A binder to this HNH nuclease domain-containing protein from bacteria faces a chemically mixed surface. It has to cover leucine, proline and aromatic side chains while accommodating the arginines and aspartates among them, whose charges are costly to bury unpaired. Every structure and binding effect here is predicted by computation, not measured.

Target sequence: MEQQIETDPSVNETDREAIVRARRGQGLFKQRVMRIETHCRITGVDNPSYLLASHCKPWRDSSNEERLNGENGLPLTPSIDLLFDRGFIGFEDSGNLIISPVAHKPSLQRMGLETKGTTNVGTFTDGQRQFLEFHRNAILLRVAR

Starting minibinder, 80 residues: SRLEILRKLFRELLEAFEEVMKDPNDEKKIEKFLEALQEVREFLDEEDDDDDDEDFSEYRKLYEAIMIKFIIIEEEKARQ

Predicted starting complex, target first:
Amino acid sequence: MEQQIETDPSVNETDREAIVRARRGQGLFKQRVMRIETHCRITGVDNPSYLLASHCKPWRDSSNEERLNGENGLPLTPSIDLLFDRGFIGFEDSGNLIISPVAHKPSLQRMGLETKGTTNVGTFTDGQRQFLEFHRNAILLRVAR
Amino acid sequence: SRLEILRKLFRELLEAFEEVMKDPNDEKKIEKFLEALQEVREFLDEEDDDDDDEDFSEYRKLYEAIMIKFIIIEEEKARQ
Repeated sequence: MEQQIETDPSVNETDREAIVRARRGQGLFKQRVMRIETHCRITGVDNPSYLLASHCKPWRDSSNEERLNGENGLPLTPSIDLLFDRGFIGFEDSGNLIISPVAHKPSLQRMGLETKGTTNVGTFTDGQRQFLEFHRNAILLRVAR
Repeated sequence: SRLEILRKLFRELLEAFEEVMKDPNDEKKIEKFLEALQEVREFLDEEDDDDDDEDFSEYRKLYEAIMIKFIIIEEEKARQ
């Protein structure tokens, strides 16, 4: 399938190069994230086939170096990735899970998240904390009132 | 064009999703699907925050719908 895109005559040369570059970057990023992280810190899933490499500082806000920095990512199962990417959850430097005040807590409980107490997922490296701070400040949804 | 690239990536994503729906426990099919999903997300995020093209907005909605459908499939598997 990947070879077919590279040879598809309906895709011009410039577009084909962009597709190849995106694929190379995505694969490299996940490899670098998985060198640092072994599992989804929320679900415990460690099978890479079920994990997405989620940027803490979003792709559009990242420099090219940051986009491929393994400390700028977490391996997350799809449901946790959706919550994280949408700003319904985040993490403190300590590893404490932050649940956005706008998140629907009964739905999060059904997904297995502890909403009543404090969940701690372990500490992060200094580099990871910088990107998680961006996420906390720019992506995590806060109470407007 | 960027729209032509997006259409090709979504074609691959939908093909991979159809394969997962045929065999929801096949780990290689799931891995291919999630790789395609990641690639589409990253392409949609790249330099499109200033773009008011309605086609890109519709693709963002489709991306989310596919993600949610996959999450539902995974939840149904866990109940069995």

Each variant is built on and compared with the reference, the best design so far. Edited residues always belong to the binder.

## Variant 1

E15->N/E42->K/D45->G removes three acids: E15 in helix 1 touches target M1, while E42 and D45 in helix 2 lie against target W59. The set is predicted to be strongly deleterious. No reliable binding pose emerges, so the cause is uncertain; glycine may loosen the helix, and lysine may sit poorly near target R60.

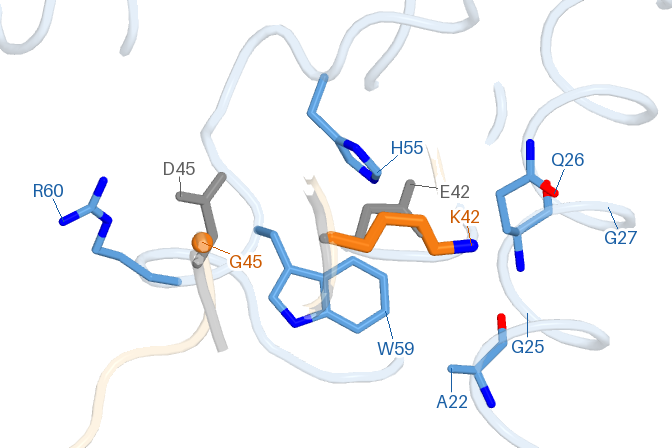
E42->K/D45->G overlaid on the reference pose, with old side chains gray, new ones orange and target residues, including Q26, W59 and R60, blue. Each close-up shows one of several predicted models, with close polar atoms joined by dashes; the description keeps to bonds found in a majority of the models.

## Variant 2

E27->K/I30->L changes two helix 2 residues resting on target Y50; E27 also hydrogen-bonds to target N47. The variant comes out far behind in the prediction. Both replacements still reach the tyrosine, but the hydrogen bond disappears, as do contacts with target M1, D8 and W59. Losing that polar anchor may contribute.

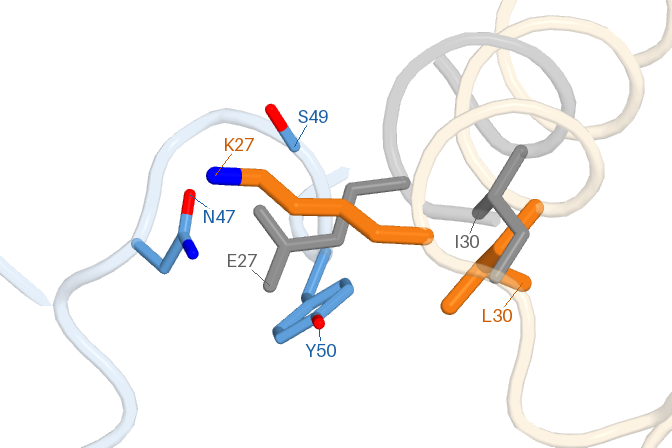
E27->K/I30->L beside target N47, S49 and Y50.

## Variant 3

In E12->K/R41->K/E42->Q, the outgoing E12 pairs with target R23 and touches target M1 and I5, R41 pairs with target D81, and E42 meets target W59. The edits are expected to reduce affinity sharply. The binder cannot be placed with confidence, though repulsion between K12 and target R23 is a plausible factor.

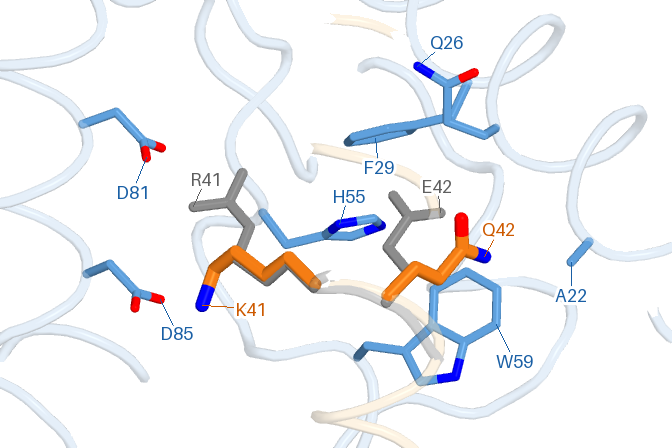
R41->K/E42->Q overlaid on the reference pose near target W59, D81 and D85.

## Variant 4

E64->D/I71->L/E74->W alters helix 4, where E64 forms a salt bridge with target R86, I71 covers target P78, S79 and L82, and E74 grazes target Y50. This variant is predicted to bind much worse. D64 and L71 keep the same partners, W74 finds no lasting one, and binder L34 loses target L52. These modest changes do not explain so large a drop.

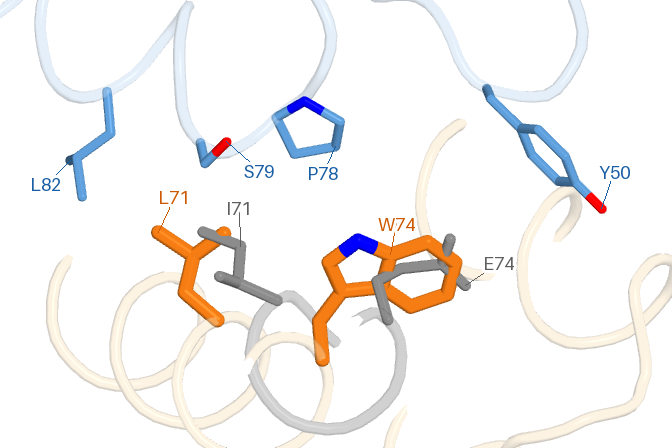
I71->L/E74->W with target Y50, P78, S79 and L82.

## Variant 5

K32->N/A36->S/F70->Y combines two helix 2 positions lacking stable target contacts with a helix 4 ring that sits on target P78. The combination is predicted to be beneficial and becomes the reference. Y70 stays on the proline, N32 and S36 remain unengaged, and helix 1 loses contacts with target M1 and D8. The contacts leave the gain unexplained.

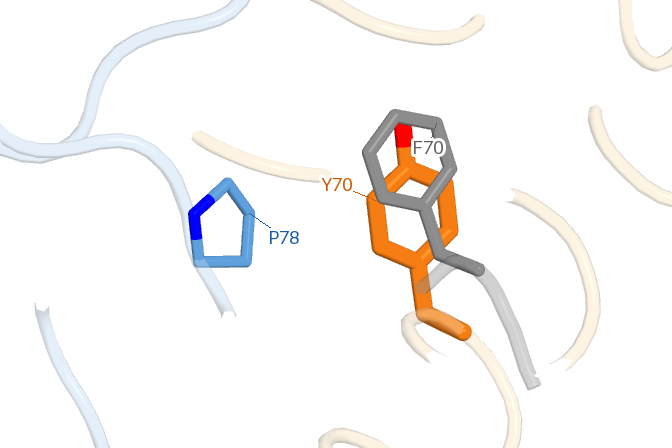
F70->Y next to target P78.

## Variant 6

E35->D/E42->Q/M67->V replaces residues that respectively brush target Q26, lean on target W59, and contact target P78 and D81. The predicted effect is neutral, so the reference stands. The pose shifts: Q42 keeps the tryptophan, V67 only skims the surface, and R41 loses target D81. New bonds from binder K8 to target D8 and S10 may compensate.

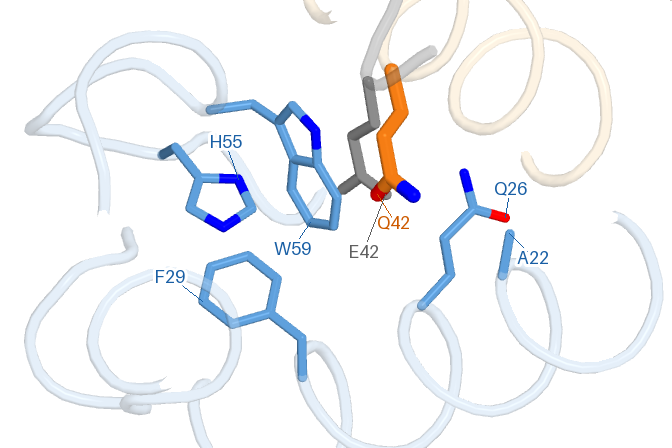
E42->Q among target Q26, H55 and W59.

## Variant 7

E42->R/D45->Y exchanges both acids lying against target W59. A large reduction in affinity is expected. R42 now meets target Q26, and Y45 hardly reaches target R60. Neither retains the tryptophan contact, and a more positive binder surface probably suits the nearby arginine poorly.

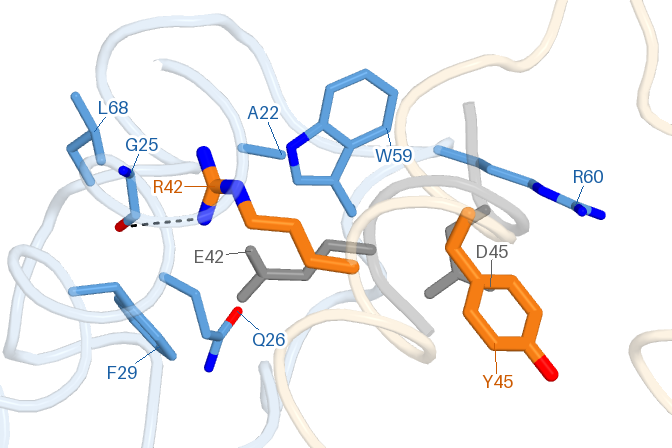
E42->R/D45->Y with target Q26, W59 and R60.

## Variant 8

R41->K/M67->R edits two neighbours of target D81: R41 pairs with its charge, and M67 lies against both it and target P78. The prediction puts this variant far behind, with no dependable pose. Burying a charge in methionine's place may be costly, although the lysine could also be responsible.

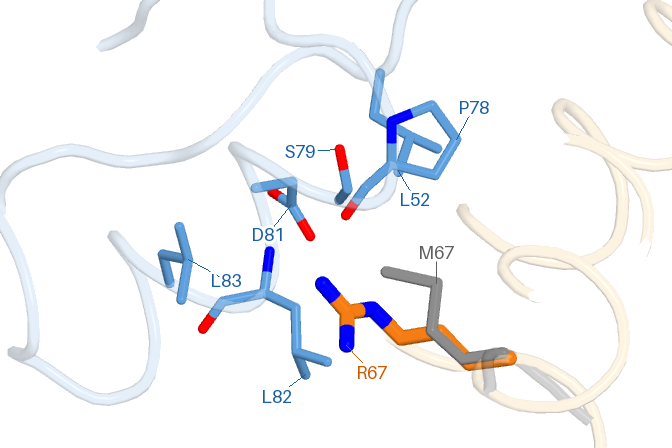
M67->R overlaid on the reference pose near target P78, D81 and L82.

## Variant 9

D23->N/E64->Y changes a loop residue with no steady partner and the helix 4 acid paired with target R86. The variant comes out ahead in the prediction, and both edits are kept. Y64 lies against target L82 and R86 and hydrogen-bonds to target D85, while M67 also gains the leucine. Tyrosine's ring and hydroxyl plausibly suit this mixed patch, though its effect is not separated from that of N23.

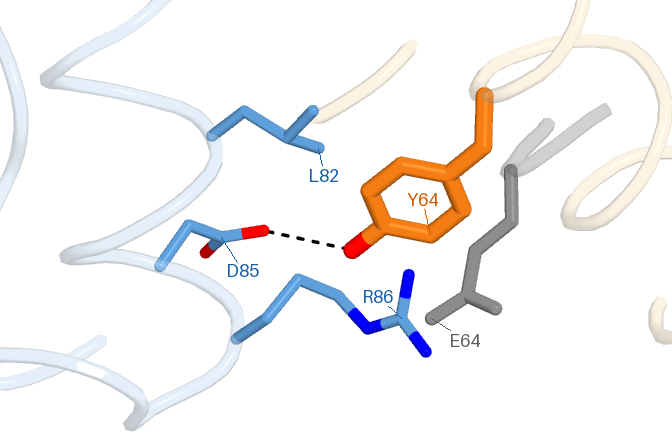
E64->Y beside target L82, D85 and R86.

## Variant 10

Of the residues replaced in E35->T/Q38->W/D49->W, only Q38 is steadily engaged, touching target Q26 and A53 and hydrogen-bonding to the latter's backbone. The set is predicted to be deleterious. W38 contacts target Q26 and L52 without that bond, W49 grazes target R60, and T35 stays free. The indole at 38 may be too bulky for its site.

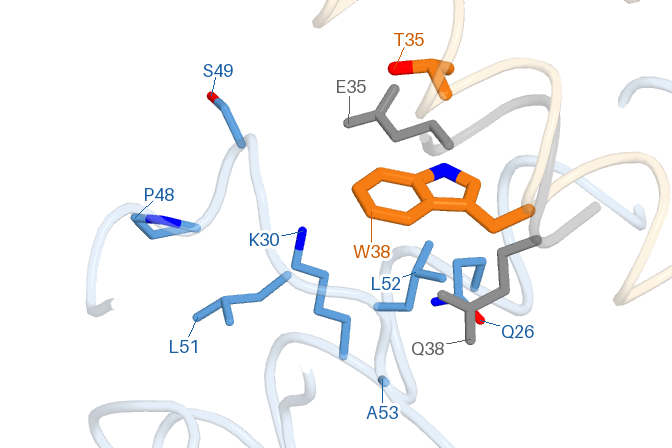
Q38->W/E35->T near target Q26, L52 and A53.

## Variant 11

E35->L/Y64->K replaces an unengaged acid and the tyrosine contacting target L82, D85 and R86. Binding is predicted to be much worse. In a shifted pose, K64 pairs with target D15, M67 loses target D81, and L35 has no stable partner. The new salt bridge apparently cannot make up for the ring's packing and hydrogen bond.

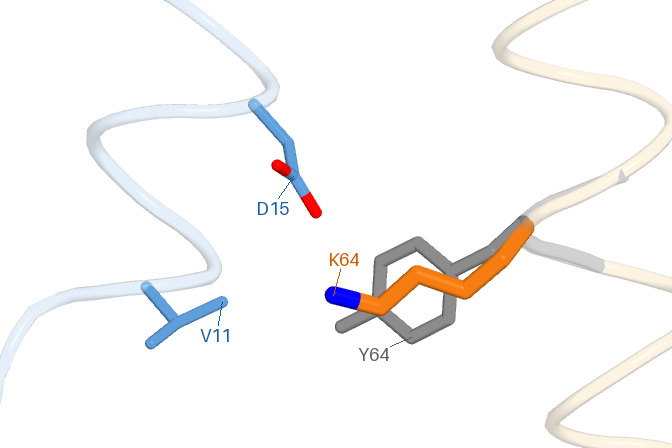
Y64->K near target V11 and D15, with the reference binder overlaid on the new pose.

## Variant 12

L34->K/M67->A changes two nonpolar residues around target P78. L34 also contacts target Y50 and L52, and M67 reaches target D81 and L82. The pair is expected to reduce affinity greatly. No trustworthy pose is found; adding a charge while removing nonpolar bulk probably disrupts packing on this patch.

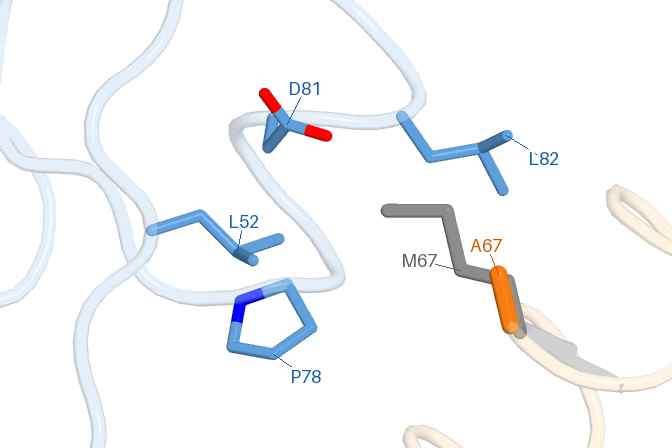
M67->A overlaid on the reference pose with target L52, P78, D81 and L82.

## Variant 13

In E27->Y/R41->H, the original glutamate bonds to target N47 and touches target Y50, and the arginine pairs with target D81. This variant falls far behind in the prediction. Y27 rests on target S49 and Y50, and H41 hydrogen-bonds to target D85. These seem to be poor substitutes for the original polar interactions, but either edit could dominate.

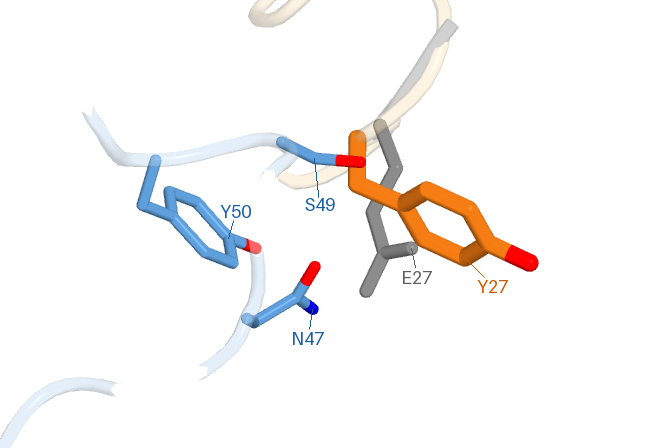
E27->Y with target N47, S49 and Y50.

## Variant 14

E42->Q/D49->E neutralizes the acid on target W59 and lengthens a helix 3 acid that has no steady contact. The edits are expected to enhance affinity, giving a new reference. Q42 keeps the tryptophan and E49 remains free. Elsewhere, E27 and E31 gain hydrogen bonds to target S49, and R41 loses target D81. The benefit may be indirect, and Q42 cannot take sole credit, having appeared earlier without a gain.

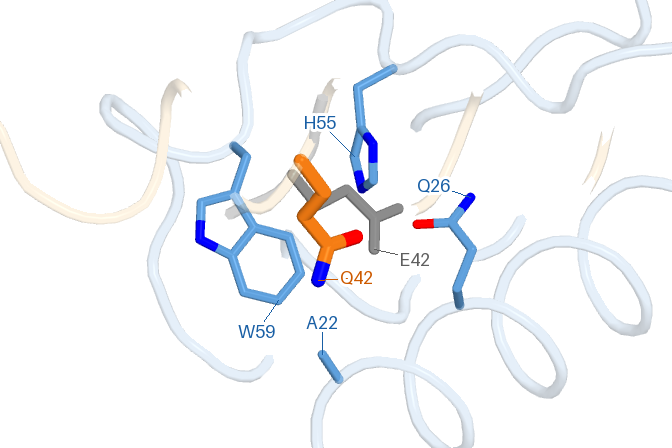
E42->Q beside target A22, Q26, H55 and W59.

## Variant 15

E31->A/L34->K/E39->Q runs along helix 2, where E31 bonds to target S49, L34 sits among target Y50, L52 and P78, and E39 pairs with target R23. The predicted effect is strongly deleterious, and no pose is reliable. As in variant 12, lysine in a nonpolar site is a likely problem, here alongside the removal of two interacting acids.

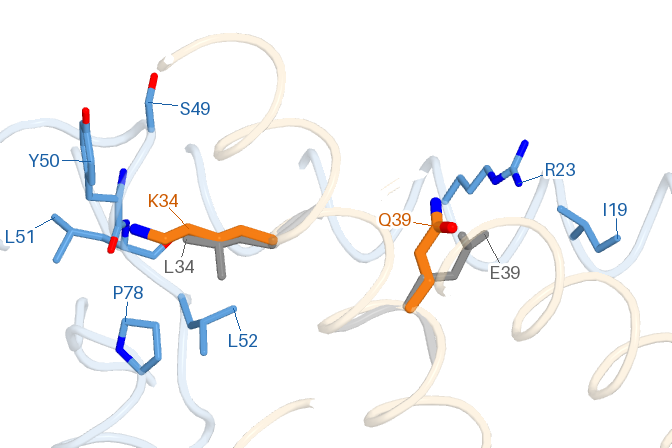
L34->K/E39->Q overlaid on the reference pose near target R23, Y50, L52 and P78.

## Variant 16

E12->D/Q38->A shortens the acid paired with target R23 and the glutamine contacting target Q26, L52 and A53. The pair is predicted to be neutral and is not carried forward. D12 preserves the salt bridge, while A38 touches only target Q26. The glutamine's bond to the target backbone thus appears dispensable, consistent with bulk being a difficulty in variant 10.

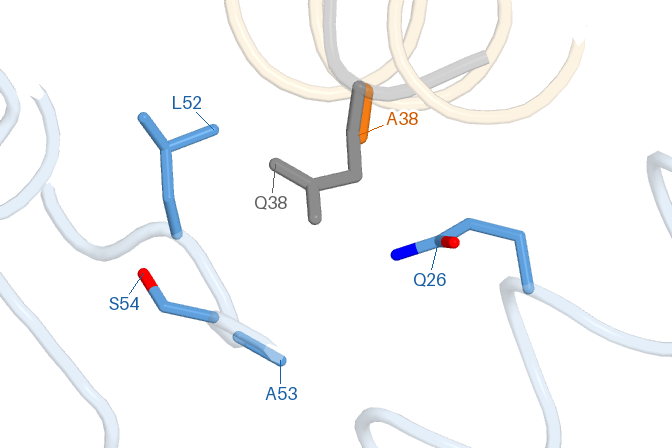
Q38->A with target Q26, L52, A53 and S54.

## Final design and target preferences

Variant 14 is the overall best and is predicted to bind far better than the start. It carries D23->N/K32->N/A36->S/E42->Q/D49->E/E64->Y/F70->Y.

Final sequence: SRLEILRKLFRELLEAFEEVMKNPNDEKKIENFLESLQEVRQFLDEEDEDDDDEDFSEYRKLYYAIMIKYIIIEEEKARQ

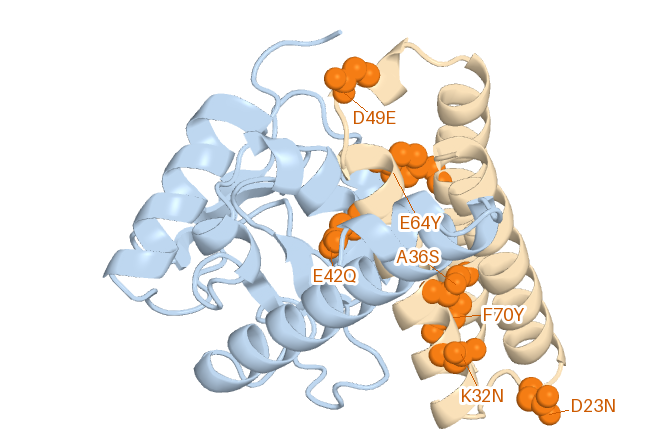
The final complex, with the target pale blue, the binder pale orange and side chains that differ from the start as orange spheres.

The predictions favor a nonpolar cluster around target P78, formed by binder L34, M67, Y70 and I71. Next to it, they favor tyrosine at binder position 64, able both to cover target L82 and R86 and to bond with target D85.

Around this centre, the favored design is polar. Binder acids at 12 and 39 meet target R23, those at 27 and 31 bond to the target loop holding N47 and S49, and those at 45, 48 and 51 pair with target R60. Binder R41 finishes paired with target D85, and neutral Q42 rests on target W59.

Since all edits come in groups, rules for single positions remain inferences. On the binder, the predictions argue against positive charge at 12, 27, 34, 42, 64 and 67, against replacing R41 or D45, and against a bulky ring at 38, where a small side chain appears tolerated.